Interviewer: The target is a bacterial DRTGG domain-containing protein: MKIKEIAELVEGEIVGAPCDDSYEVVKAFSSDLMSDVLRFSMDETVLITGLCNNQTMRTAEMADLRVVLIGRDKQPDEEMLELAEDSDITIIKSKYSIFKLSGILYDAGIKPLY

The starting antibody Fv, numbered sequentially along each chain, is: VH: EVQLVESGGGLVQPKGSLKLSCAASGFDFSDFSMNWVRQAPGKGLEWVARIRSESRDYVTYYADSVKDRFTISRDDSQSMLYLQMNNLKTEDTAMYYCVRGLFKYWGQGTSVTVSS VL: DIQMTQSPASLSASVGETVTITCRASGNIYYQLAWFQQKQGKSPQLLVYNSKNLMDGVPSRFSGSGSGTQYSLKINSLQPEDFGSYYCQHSFSTPYTFGGGTKLEIK

Modelled complex:
């Protein structure tokens, strides 16, 4: 699934790094526990989280994530967006809860990480 | 407190060379892309060059107007940003600003005048 | 390369008036547009990031809007400190080009 298609499904706004039209998301992982993010290979995975801070972006960079889906209508501030752009991380922000975001992507065929 | 302090500006002849410096403090310099932006007297802002952070392999980008004449570089151990300017032209006369990342933090600028 | 067309180039207004400055991008920049204010003799200051988000300390009389290729900065109830030059800039892809600027002067 393309990043733009995910954004449309979740009624989200694309922010942070420019959307890479060649990047395909196959899997998703929902967590607000950043230590769990670092335990797994995040290849072709979107992180779904309610966290919206600089540490979220630093963790995403360390995990080599390309796409982070942030729920609950949270707005990344200017420093968070700066870190995302510098790390080639596209952020999708959405009004939906983490459970609803997970359900939307699951119904659309995105696989769980485990 | 984030601070960016430019230096190295001055008067130089056409076809001459000049190296600008920017001393950065108050943040983890190696984590951020850095830019040079210039403003000719009485004119608008022109983005000049960008260098990415260490984690992005220091990839560089240039405006077409300065490509092959200017070189952006950085020394993360000293928290310094540089702009080497070669083959200077009168249209390079401007105030040069050191700017972090997505342009929140600007230095005061250093003035470059290219004149015969 | 994405080019920014900013209008108007200059604008005269009185204190208390409402003004709007516009920027058009030559391609989609996906909300990655900033607005800057520059007072004479000073460095530019970031006012608005990601098209609509105000920097801390920026008065709520400023508002940004837009999507795709069309973006605007609106200043309600102008104050004396609002006069100066305004620039838009995209950060979608290099070169990170600025609009040509708008000089906002007291009428």
């Amino acid at each position: 699934m393309k990043i733009k298609e995910i954004a449309e499904l979740v009624e989200g706004e694309i922010v942070g790094a420019p959307c890479d039209d060649s990047y395909e998301v196959v899997k998703a992982f929902s967590s607000d526990l950043m230590s769990d993010v670092l335990r797994f290979s995040m290849d072709e995975t979107v992180l779904i989280t309610g966290l919206c801070n600089n540490q979220t972006m630093r963790t995403a960079e360390m995990a080599d994530l390309r796409v982070v889906l942030i729920g609950r209508d949270k707005q990344p501030d200017e420093e968070m967006l700066e870190l995302a752009e510098d790390s080639d991380i596209t952020i999708i922000k959405s009004k939906y809860s983490i459970f609803k975001l997970s359900g939307i992507l699951y119904d659309a065929g995105i696989k769980p990480l485990y | 407190e984030v601070q960016l302090v430019e230096s190295g500006g001055g008067l130089v002849q056409p076809k001459g060379s000049l190296k600008l410096s920017c001393a950065a403090s108050g943040f983890d310099f190696s984590d951020f892309s850095m830019n040079w932006v210039r403003q000719a007297p009485g004119k608008g802002l022109e983005w000049v060059a960008r260098i990415r952070s260490e984690s992005r392999d220091y990839v560089t980008y240039y405006a077409d107007s300065v490509k092959d004449r200017f070189t952006i570089s950085r020394d993360d151990s000293q928290s310094m940003l540089y702009l080497q300017m070669n083959n200077l032209k009168t249209e390079d006369t401007a105030m040069y600003y050191c700017v972090r990342g997505l342009f929140k933090y600007w230095g005061q600028g250093t003035s470059v005048t290219v004149s015969s | 390369d994405i080019q920014m067309t900013q209008s108007p180039a200059s604008l005269s207004a009185s204190v208390g008036e409402t003004v709007t400055i516009t920027c058009r991008a030559s391609g989609n920049i996906y909300y990655q547009l900033a607005w800057f204010q520059q007072k004479q003799g000073k460095s530019p200051q970031l006012l608005v990031y990601n098209s609509k988000n105000l920097m801390d300390g920026v008065p709520s009389r400023f508002s940004g809007s837009g999507s795709g290729t069309q973006y605007s900065l609106k200043i309600n109830s102008l104050q004396p400190e609002d006069f100066g030059s305004y620039y838009c800039q995209h950060s979608f892809s290099t070169p990170y080009t600025f609009g040509g600027g708008t000089k906002l002067e007291i009428k």

Designer: All structures and outcomes here come from comparing computed models, and none is measured.

Interviewer: Does heavy-chain R56->Q/G101->S with light-chain N53->K/Y96->L weaken or strengthen the association?

Designer: It is predicted to weaken it greatly. In the template, our best design so far, R56 forms a salt bridge with target D88, the G101 backbone hydrogen-bonds to target E82, N53 rests against target Q75, and Y96 hydrogen-bonds to target E85. The variant has no reliable placement, so no single change can be blamed.

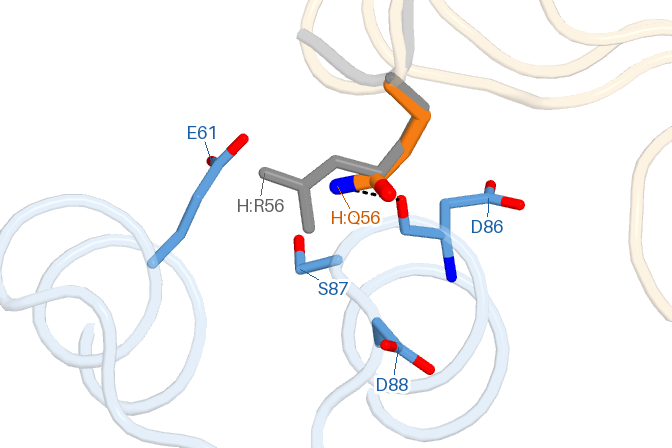
Heavy-chain R56->Q near target E61, D86, S87 and D88, with the old side chain gray, the new orange and the target blue. These views use one predicted model apiece and draw its polar contacts as dashes; the discussion ignores those that don't recur across predictions.

Interviewer: True or false: heavy-chain F32->H with light-chain M55->V strengthens binding.

Designer: False; predicted binding is essentially unchanged. H32 trades packing against target E82 and L83 for a hydrogen bond to E82, while the shorter V55 nearly loses target E78. Gains and losses may cancel.

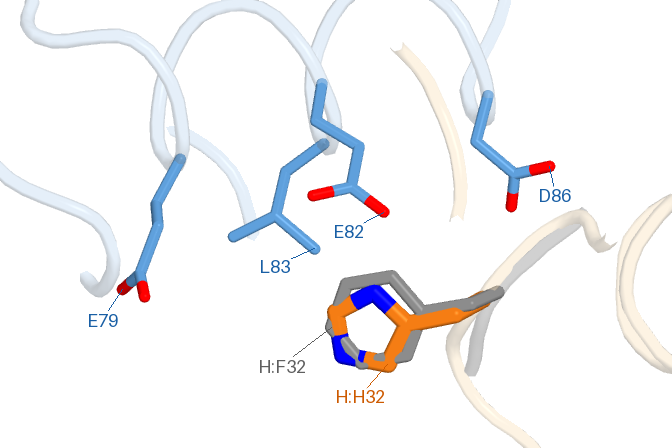
Heavy-chain F32->H near target E79, E82, L83 and D86.

Interviewer: Is heavy-chain L102->M with light-chain F92->L predicted to strengthen or weaken binding?

Designer: It is predicted to weaken it. Yet M102 keeps leucine's contacts with target L81, E82 and E85, and L92 sits more closely against target P18. The contacts don't explain the loss.

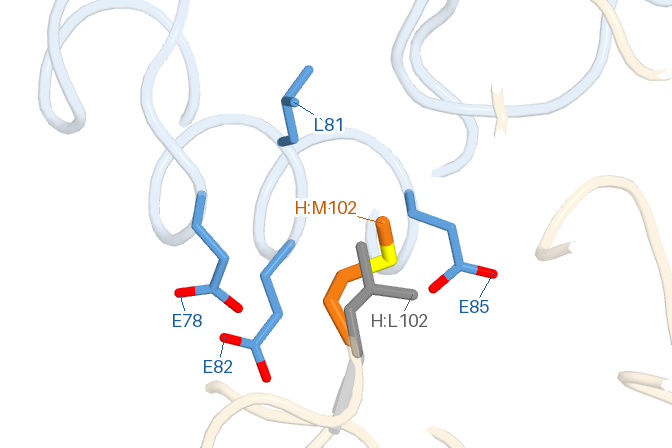
Heavy-chain L102->M near target E78, L81, E82 and E85.

Interviewer: Would light-chain Y96->F outcompete the template?

Designer: Plausibly not; the models look evenly matched. Removing the hydroxyl costs the hydrogen bond to target E85, which suggests that bond contributes little.

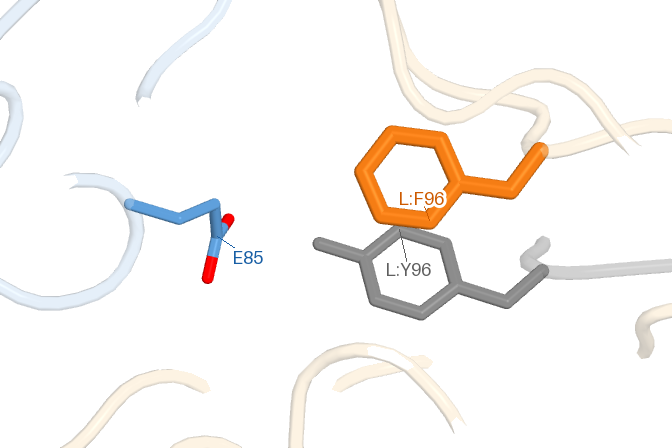
Light-chain Y96->F near target E85.

Interviewer: Would you expect heavy-chain S55->K with light-chain Q32->N/S91->G/F92->L to bind less well?

Designer: No, better binding is expected, and this becomes the template. Serine 55 hydrogen-bonded to target E61; the longer, positive lysine forms salt bridges with both E61 and D86. Light-chain positions 32 and 92 only grazed the target before. Now N32 hydrogen-bonds to the backbone of target I14, while L92 packs against I14 and pairs backbones with target C19. Position 91 makes no lasting contact either way. The changes share the credit.

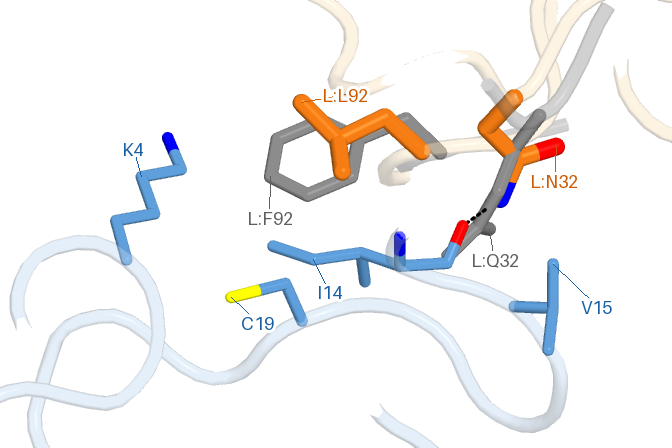
Light-chain Q32->N/F92->L near target K4, I14, V15 and C19, with the old binder laid onto the new pose.

Interviewer: Is heavy-chain R56->Q with light-chain L92->Y an upgrade or a downgrade?

Designer: A predicted downgrade. Neutral glutamine gives up arginine's salt bridge, now with target E61, and its contact with target D88. The bulkier tyrosine still touches target C19 but loses the backbone bond there and the packing on target I14. Either loss could matter.

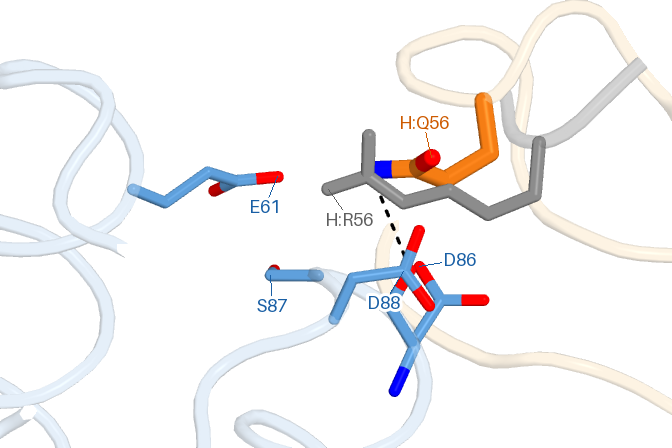
Heavy-chain R56->Q near target E61, D86, S87 and D88.

Interviewer: Does heavy-chain S33->V in CDR-H1 weaken or strengthen the association?

Designer: It strengthens it in the model, and we carry it forward. Serine hydrogen-bonded to target E85, whereas valine packs against it, probably using glutamate's nonpolar stem. Heavy-chain R50 and light-chain Y96 also settle against target P18, although heavy-chain R52 loses a salt bridge to E85. A snugger fit seems to outweigh the lost polar bonds.

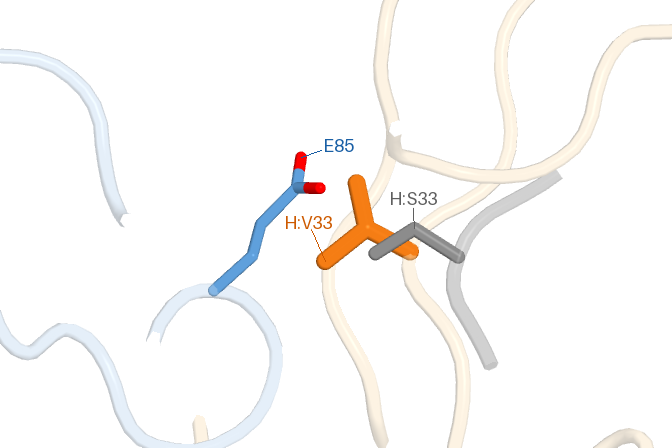
Heavy-chain S33->V near target E85.

Interviewer: True or false: heavy-chain R50->L/R52->N with light-chain Y30->R/Y31->G strengthens binding.

Designer: False; predicted binding gets much weaker, with no dependable pose. The two arginines formed salt bridges with target E85 and D88. Y30 lay against target K4, A7, E8 and I14, and Y31 against target E13. Removing charge pairs and aromatic packing together is probably too much.

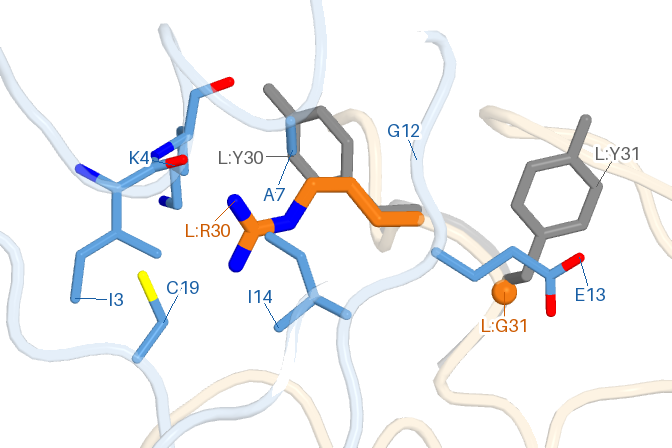
Light-chain Y30->R/Y31->G near target I3, K4, A7, G12, E13, I14 and C19, with the variant laid onto the earlier pose.

Interviewer: Is heavy-chain L102->T/Y105->D with light-chain Y30->S/M55->N predicted to strengthen or weaken binding?

Designer: To weaken it sharply, and the model cannot settle on a placement. Small polar residues replace Y30, L102 against target L81, E82 and E85, and M55 against target E78. Y105 only brushed target E82, but aspartate could be repelled there. These effects can't be separated.

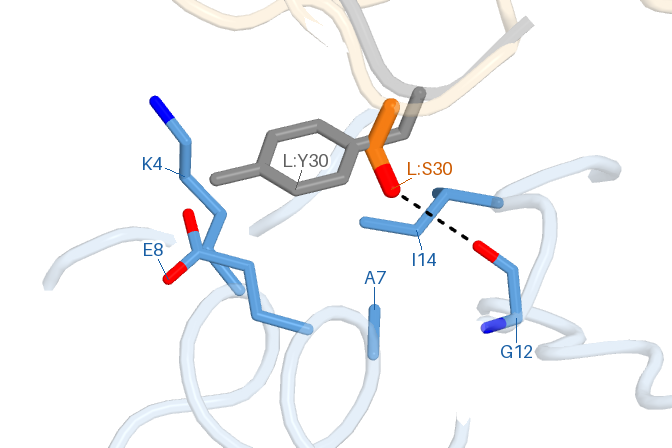
Light-chain Y30->S near target K4, A7, E8, G12 and I14.

Interviewer: Would heavy-chain R56->E/L102->H with light-chain Y30->A/G91->E outcompete the template?

Designer: No, it is predicted to lose badly. The binder adopts a different pose, with H102 contacting target R58 and E61, and E91 forming a salt bridge with R58. But A30 holds none of tyrosine's contacts, and E56 sits near target E82 and E85, where like charges probably repel.

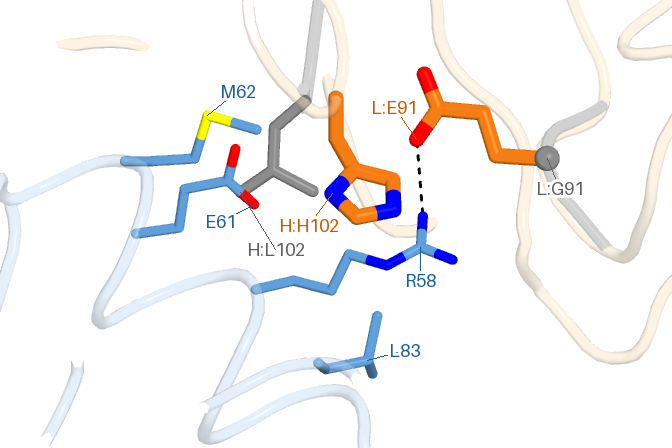
Heavy-chain L102->H and light-chain G91->E near target R58, E61, M62 and L83, with the old binder laid onto the new pose.

Interviewer: Would you expect heavy-chain D31->G/F32->H to bind less well?

Designer: No, I would expect better binding, and this is the new template. Position 31 only skims target D86 either way. Phenylalanine had little contact with target E82 and D86; histidine packs against both and hydrogen-bonds to D86. The heavy-chain V33 backbone also bonds to D86, though heavy-chain K55 loses its salt bridge there. A polar ring may suit this acidic patch, but F32->H brought no net gain earlier, so context seems to matter.

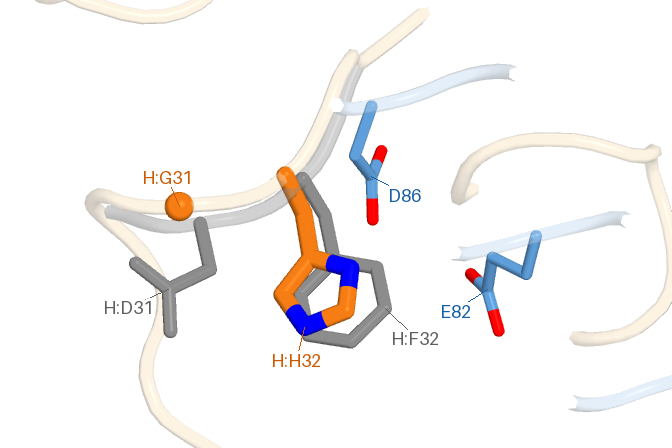
Heavy-chain D31->G/F32->H near target E82 and D86.

Interviewer: Is light-chain D56->T an upgrade or a downgrade?

Designer: Neither; the prediction is a sideways move. Threonine replaces a like-charge encounter with target E78 by hydrogen bonds. However, heavy-chain V33 and light-chain L92 lose some packing, perhaps offsetting that.

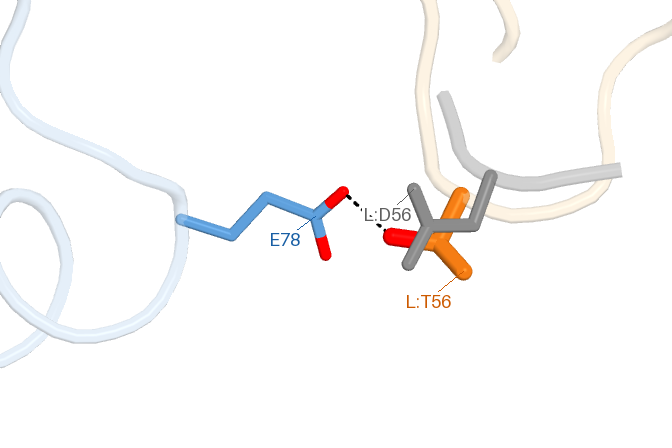
Light-chain D56->T near target E78.

Interviewer: Does light-chain S93->T weaken or strengthen the association?

Designer: It does neither in the model. Threonine, larger by a methyl, packs against target C19, which serine hardly reached. Neighboring L92 loses its own packing there, so the contact seems merely to change hands.

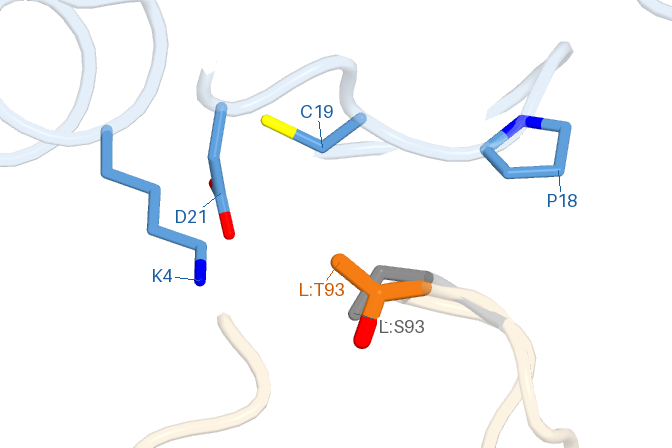
Light-chain S93->T near target K4, P18, C19 and D21.

Interviewer: True or false: heavy-chain L102->M with light-chain Y96->F strengthens binding.

Designer: False; predicted binding stays about the same. Methionine keeps target L81 and E82 but loses E85, and either ring at 96 packs against target P18. Methionine looks tolerable here, though neither design containing it has improved.

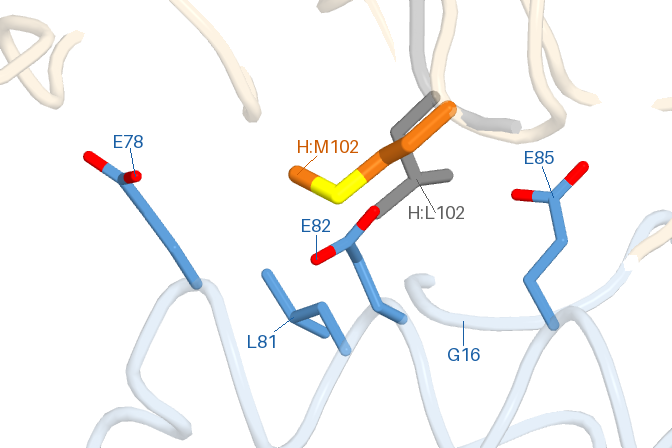
Heavy-chain L102->M near target G16, E78, L81, E82 and E85.

Interviewer: Is heavy-chain G31->D with light-chain M55->V predicted to strengthen or weaken binding?

Designer: Neither; predicted binding is comparable. Position 31 remains at the fringe of target D86. Valine largely lets go of target E78, while the light-chain D56 backbone gains a hydrogen bond to it. Restoring aspartate at no apparent cost hints that H32 drove the earlier gain, though M55->V clouds the comparison.

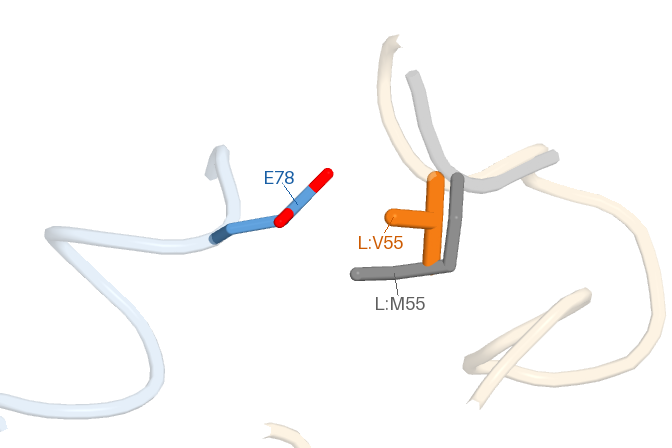
Light-chain M55->V near target E78.

Interviewer: Which design is best overall?

Designer: The one carrying heavy-chain D31->G/F32->H/S33->V/S55->K and light-chain Q32->N/S91->G/F92->L. It has a confidently modelled interface and is predicted to bind far better than the start.

Its sequence is: VH: EVQLVESGGGLVQPKGSLKLSCAASGFDFSGHVMNWVRQAPGKGLEWVARIRSEKRDYVTYYADSVKDRFTISRDDSQSMLYLQMNNLKTEDTAMYYCVRGLFKYWGQGTSVTVSS VL: DIQMTQSPASLSASVGETVTITCRASGNIYYNLAWFQQKQGKSPQLLVYNSKNLMDGVPSRFSGSGSGTQYSLKINSLQPEDFGSYYCQHGLSTPYTFGGGTKLEIK

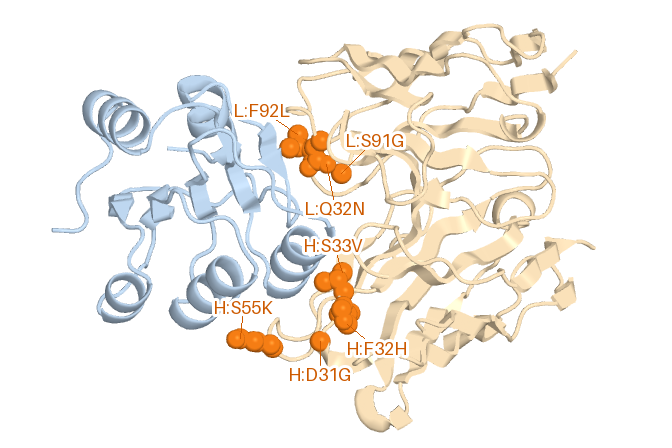
The final complex, with the target pale blue, the binder pale orange and side chains that differ from the start as orange spheres.

Interviewer: What does this target want from a binder?

Designer: The predictions favor positive side chains facing its acidic surface: heavy-chain R50, R52, K55, R100 and K104 pair with target E85, D88, E61, E82 and E78 respectively, and heavy-chain R56 lies against D88. Among those charges, they favor close packing from heavy-chain V33 and L102, with H32 hydrogen-bonding to target D86.

On the light chain, they favor an aromatic Y30 across target K4, A7, E8 and I14, N32 bonding to the I14 backbone, and L92 against I14 and C19. Light-chain 55, 56, 93 and 96 and heavy-chain 31 appear tolerant of the changes tried.

They argue against replacing the CDR-H2 arginines, putting acids near the target's glutamates, or swapping light-chain Y30 or heavy-chain L102 for small or polar residues, although those warnings all come from combined changes.